Mutating a minibinder against a FeoA-like protein

The target is ferrous iron transporter FeoA-like domain-containing protein.

Target sequence: MLGSPTNIKQTKGFEMNEKTLDFIEPDTSVKILKVAGQKSSRKRILDMGLTPGTRVDVVRRAPLGDPVEFKLKGYNLSLRKREAETVLVEIVE

Starting minibinder sequence: PIPEGVSEEDFLFYIQFELYELLWERAHGQPPPIGGYYEDDPEKRRLWEEARKIAKEIIKALQ

Backbone model:
Amino acid sequence: MLGSPTNIKQTKGFEMNEKTLDFIEPDTSVKILKVAGQKSSRKRILDMGLTPGTRVDVVRRAPLGDPVEFKLKGYNLSLRKREAETVLVEIVE
Amino acid sequence: PIPEGVSEEDFLFYIQFELYELLWERAHGQPPPIGGYYEDDPEKRRLWEEARKIAKEIIKALQ
């Protein structure tokens, strides 16, 4: 990047790689970027190990997309879609 | 019967999760708090396993 970093497209391109955990298809691995929402619900989600930098495998999704099952740090975790919506991730290929 | 295009494991997971929330609500008078099922919580794990047993019986009865 000897010139300016495409100040229009490159900045916005990073946002297009960000998705919420509820949107991720089964058999996909992601990395947690951050947890949004109210302080109390965010604390509960973080306490379960959904912390920035953690890798999470999406194991299965119930019919109609809710709830969703995940595996992280050697254990299983299941969330309602509305809970997973607060977790921002990026896909790890 | 299991809906077409849905694996038995995905359908079992759905039924199990619904029953888990019902069992929790009966035990505590309200739905489980945010965070749903978390394997390292002993009470949640006990209810999760009970729900799985019931869900398997329901699916077997549908066949």
């Amino acid at each position: 990047m000897l010139g300016s970093p495409t100040n229009i497209k490159q900045t916005k391109g990073f946002e297009m790689n960000e998705k919420t955990l509820d949107f991720i298809e089964p058999d996909t691995s992601v990395k947690i970027l951050k947890v949004a929402g109210q302080k109390s619900s965010r604390k509960r989600i973080l306490d379960m190990g959904l912390t920035p930098g953690t890798r999470v495998d999406v194991v299965r999704r119930a019919p109609l997309g809710d709830p969703v099952e995940f595996k992280l740090k050697g254990y299983n975790l299941s969330l309602r879609k509305r809970e997973a919506e607060t977790v921002l991730v990026e896909i790890v290929e | 019967p299991i809906p077409e295009g849905v694996s038995e494991e995905d359908f079992l997971f759905y039924i199990q999760f619904e029953l888990y929330e019902l069992l929790w609500e009966r035990a505590h008078g309200q739905p489980p708090p945010i965070g749903g099922y978390y394997e390292d919580d002993p009470e949640k794990r006990r209810l999760w396993e009970e729900a799985r047993k019931i869900a398997k019986e329901i699916i077997k009865a549908l066949q």

All structures and effects on binding described here are computed predictions, not measurements.

1. Under G36Y, predicted binding to the target is better. Glycine in the binder's strand only grazes target S78 and E83, whereas tyrosine takes over the backbone hydrogen bond to S78 from binder Y37, which now rests against target M48 and L77. Tyrosine favors an extended backbone and may steady the strand enough to offset the contacts lost nearby. This variant becomes the template, the best design so far and the basis for further mutations.

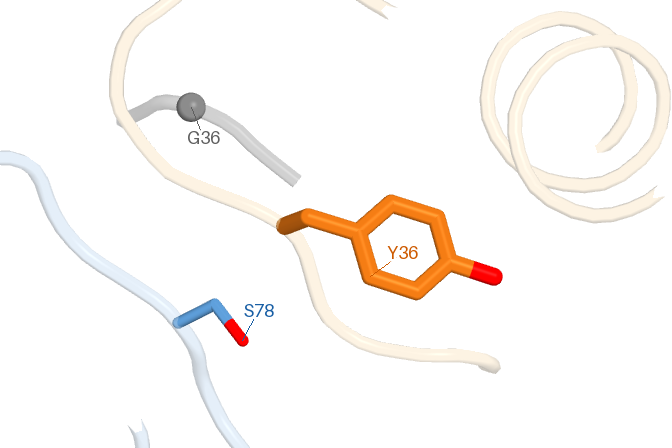
G36Y beside target S78, with the old binder laid onto the new pose, the old side chain in gray, the new in orange and the target in blue. These views use one predicted model apiece and draw its polar contacts as dashes; the text goes by what most predictions agree on, which may be fewer bonds.

2. The predicted effect of I34Y+D40P is favorable. In the loop before the binder's strand, I34 touches target S41, R44, M48 and E83, while tyrosine keeps only R44. After the strand, D40 forms a salt bridge with target R44, while proline lies against target Y75. The backbone bond to target S78 also returns to binder Y37. Proline may stiffen its loop, but this comparison cannot divide the credit. Both mutations enter the template.

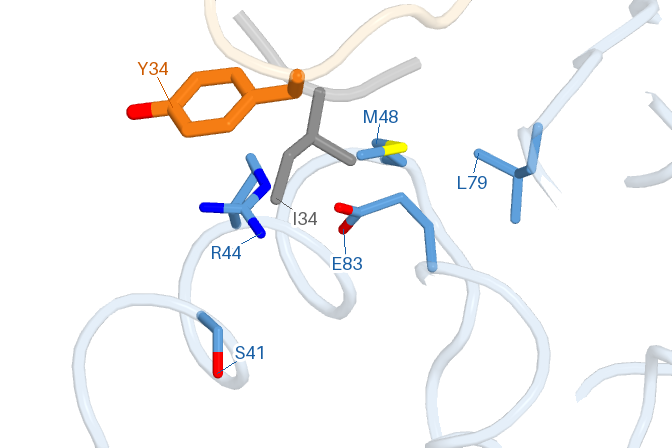
I34Y among target S41, R44, M48, L79 and E83.

3. Y34I is a probable impairment to binding. The restored isoleucine touches target E83 as well as R44, so wider contact does not ensure a better prediction. This reversal isolates a contribution from binder Y34, perhaps because a flat ring suits arginine's planar charged group. The template keeps Y34.

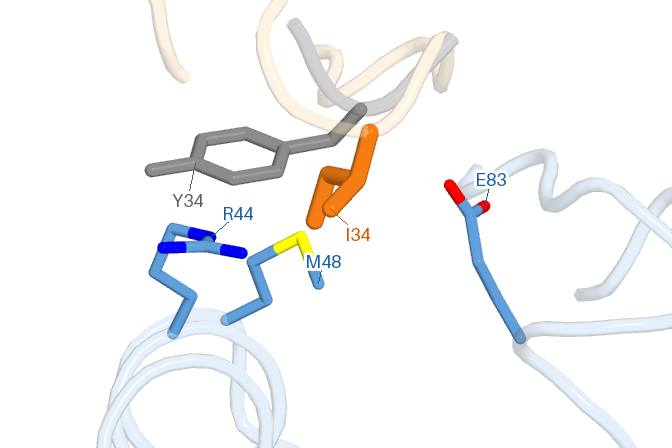
Y34I near target R44, M48 and E83.

4. Consider F13R+G35S+P40A, which is predicted to hurt binding greatly. In the template, F13 of the first helix nestles among target R60, A62, P67, V68, E69 and S78, loop residue G35 brushes target R80, and P40 meets target Y75. The variant cannot be placed reliably, so its contacts are unknown. A positive charge beside R60 is a plausible cause, though not an isolated one.

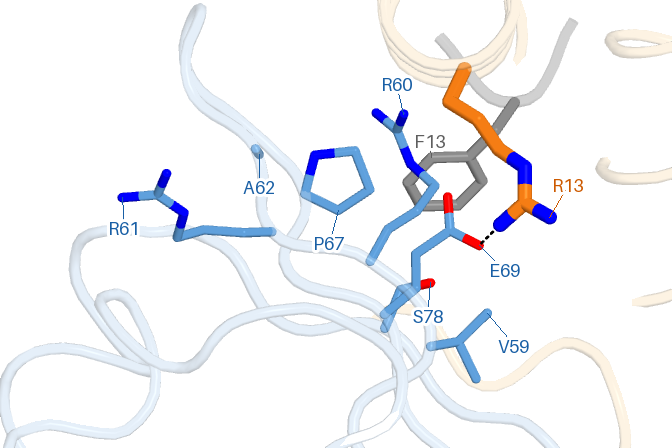
F13R with target R60, A62, P67, E69 and S78.

5. If Y36G+Y37F+E39P is introduced, binding is expected to weaken sharply. Binder position 36 loses its packing against target M48 and L79, while F37 keeps the backbone bond to target S78. Just past the strand, P39 still touches target Y75 but lacks glutamate's hydrogen bonds to N76, as proline has neither a backbone NH nor a polar side chain. Either loss could outweigh the contacts gained by binder Y34 and G35.

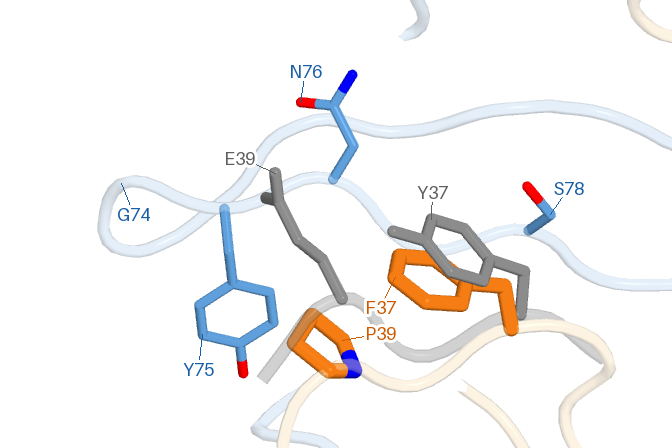
E39P and Y37F beside target G74, Y75, N76 and S78.

6. In the F13Q variant, the modelled interaction is greatly weakened. No dependable arrangement of the complex emerges, and here the loss belongs to a single mutation. Glutamine is uncharged but polar and flexible, which suggests that the target surface around A62, P67 and V68 needs nonpolar packing.

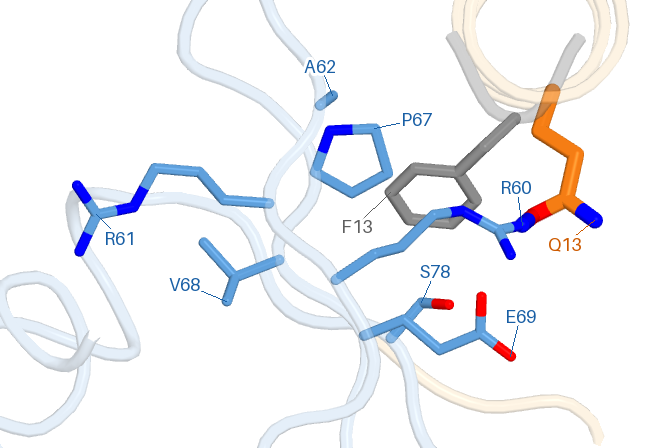
F13Q facing target R60, A62, P67, V68, E69 and S78.

7. Under F13R+E18F+Y37L, predicted binding is far worse. The mutations remove the binder's F13 ring, the charge with which E18 on the same helix pairs with target R80, and an aromatic side chain in the strand. The binder's position becomes uncertain, and the separate costs cannot be told apart.

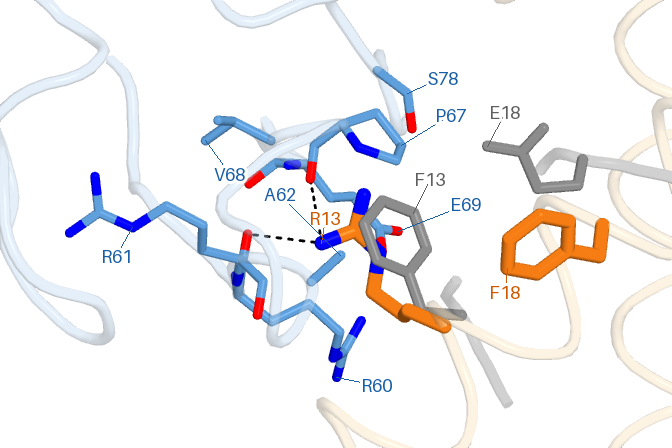
F13R and E18F with target R60, A62, P67, V68, E69 and S78.

8. The computed effect of E39L is strongly unfavorable. Binder E39 lies against target Y75 and N76 and hydrogen-bonds to the N76 backbone through both its main chain and its side chain. With leucine, no trustworthy pose is found. Since leucine retains a backbone NH, the carboxylate is probably what helps fasten this end of the strand.

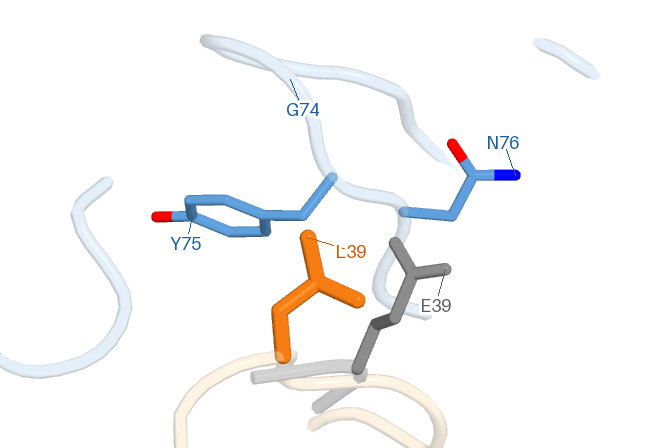
E39L next to target G74, Y75 and N76.

9. Y14D+Y37N+P40M is predicted to be a severe impairment. In the template, helical Y14 covers target A62 and P63, Y37 pairs with the backbone of target S78, and P40 touches target Y75. The variant has no well-defined placement. Aspartate seems ill suited to a nonpolar patch and asparagine is a poor strand former, but neither is tested alone.

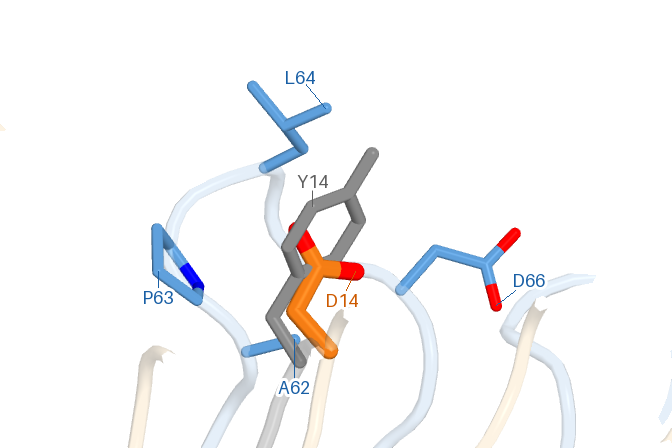
Y14D near target A62, P63, L64 and D66.

10. Consider E9S+Y37L, which is expected to hurt binding badly. Binder E9, in the first helix, only skims target R60, and Y37 holds target S78 through a backbone bond that leucine could also make. Yet the variant cannot be positioned with confidence. The template's contacts do not explain so large a loss.

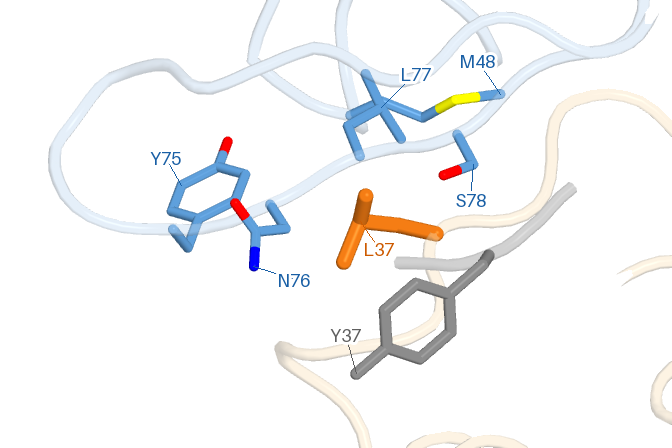
Y37L, with the variant laid onto the earlier design's pose, beside target M48, Y75, N76, L77 and S78.

11. If F13W+E21D+Y37V is introduced, binding is predicted to weaken greatly. With no reliable complex to inspect, the reasons remain conjecture. Tryptophan may be too large for the site binder F13 occupies, and the shorter aspartate may strain the salt bridge from helical E21 to target R80. Valine suits a strand but removes the ring at binder position 37.

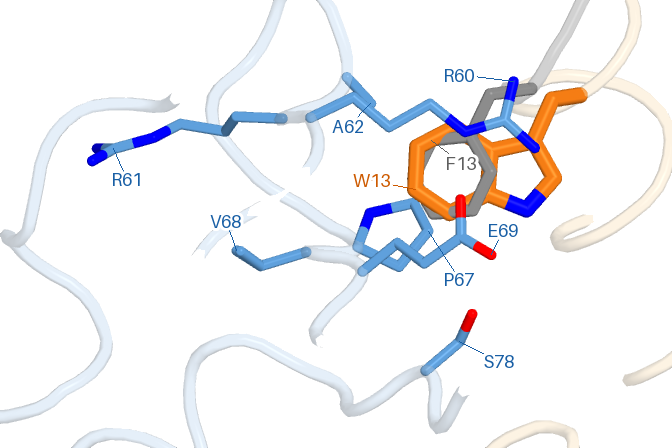
F13W among target R60, A62, P67, V68, E69 and S78.

12. In the Y36W variant, the computed interaction is much weaker. Tryptophan keeps tyrosine's packing against target M48 and L79, and even adds packing and a hydrogen bond with target E83. These contacts do not account for the result, although the larger ring might subtly disturb how the strand sits.

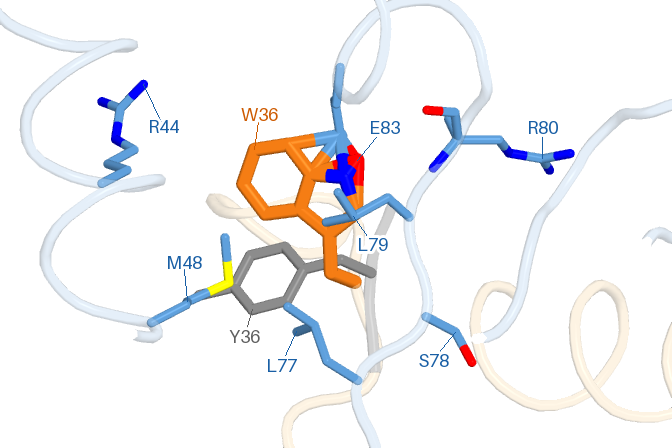
Y36W surrounded by target R44, M48, L79, R80 and E83.

13. Under Y36F+Y38G+P40E, modelled binding is far worse. Binder Y38 fits against target M48, Y75 and L77, whereas glycine scarcely reaches target N76, and E40 finds no lasting partner in place of Y75. The backbone bond to target S78 shifts from binder Y37 to F36, and E39 loses its hydrogen bonds to N76. Removing the ring at 38 may let the strand slip, but the other mutations could contribute.

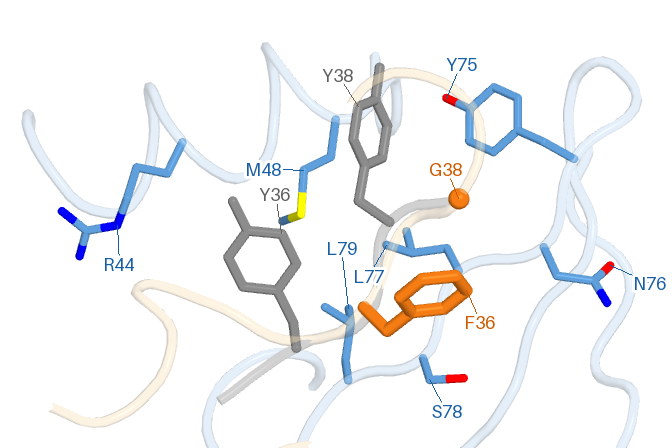
Y36F and Y38G along target M48, Y75, N76, L77, S78 and L79.

14. The predicted effect of F13M is strongly unfavorable. The packing of binder F13 around target A62, P67 and V68 gives way to an unresolved pose. Methionine is nonpolar and of similar bulk, so hydrophobicity alone appears insufficient, and the rigid, flat phenyl ring probably matters. The template is still variant 2.

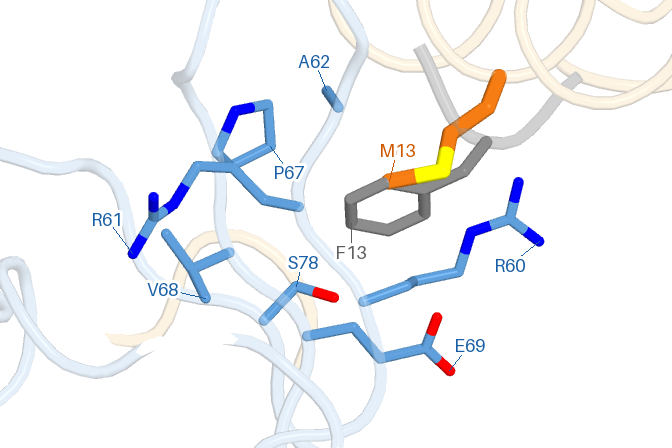
F13M opposite target R60, A62, P67, V68, E69 and S78.

15. Y37F+Y38F+K44E is a predicted improvement in binding. Binder F37 keeps the backbone bond to target S78, and F38 keeps the packing against target M48, Y75 and L77, so both hydroxyls seem dispensable. In the binder's second helix, K44 has no steady target contact, whereas E44 forms a salt bridge with target R44. Binder G35 also gains backbone hydrogen bonds to target R80 and E83, and Y34 reaches target S41. The new charge pair is an attractive explanation, but no variant isolates it. All three mutations enter the template.

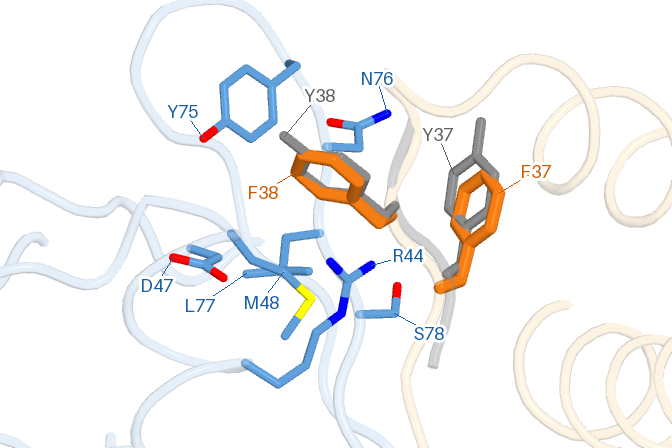
Y38F and Y37F against target M48, Y75, N76, L77 and S78.

16. Consider F11W+F17I, which is predicted to hurt binding severely. Both positions lie in the binder's first helix, where F11 hardly meets target P63 but F17 presses against target P67, S78 and R80. The variant yields no credible placement. Exchanging the F17 ring for a smaller, branched side chain is the likelier cause, although added bulk at position 11 cannot be excluded.

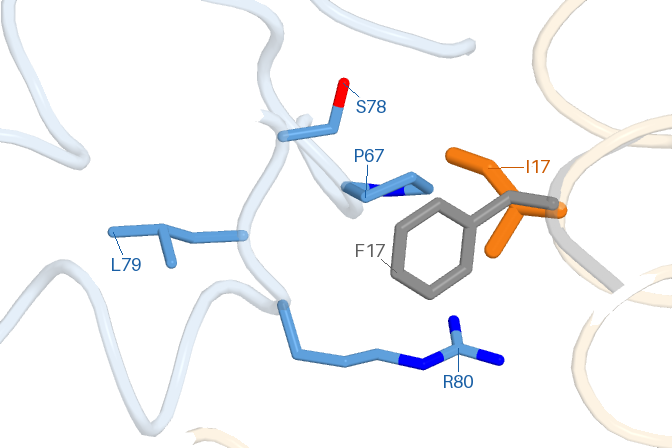
F17I, with the variant laid onto the earlier design's pose, near target P67, S78, L79 and R80.

The best design overall is variant 15, which carries I34Y+G36Y+Y37F+Y38F+D40P+K44E. Its interface is modelled with confidence, and its predicted binding is far better than that of the starting design.

Final sequence: PIPEGVSEEDFLFYIQFELYELLWERAHGQPPPYGYFFEPDPEERRLWEEARKIAKEIIKALQ

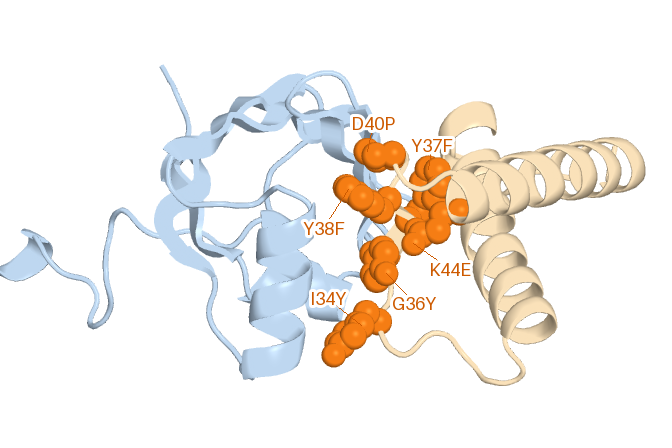
The final complex, with the target in pale blue, the binder in pale orange and the side chains that differ from the start as orange spheres.

The predictions favor a binder that meets this target with an aromatic helix face and a short paired strand. On the helix, position 13 calls for phenylalanine against the target patch around A62, P67 and V68, flanked by binder Y14 and F17. Acidic D10, E18 and E21 complement target R60 and R80, although these flanking and acidic residues are never tested singly.

Along the strand and its adjoining loops, the favored backbone hydrogen-bonds to target N76, S78 and R80. The best-supported binder side chains are tyrosine at 34, tyrosine at 36 against target R44 and M48, and glutamate at 39 for the N76 backbone. Aromatic rings at 37 and 38, proline at 40 and glutamate at 44 are favored too, but only on the evidence of combined mutations.

The predictions argue against flexible replacements for binder F13, glycine or tryptophan at 36, and loss of the carboxylate at 39. They also discourage choosing a side chain simply because it touches more of the target.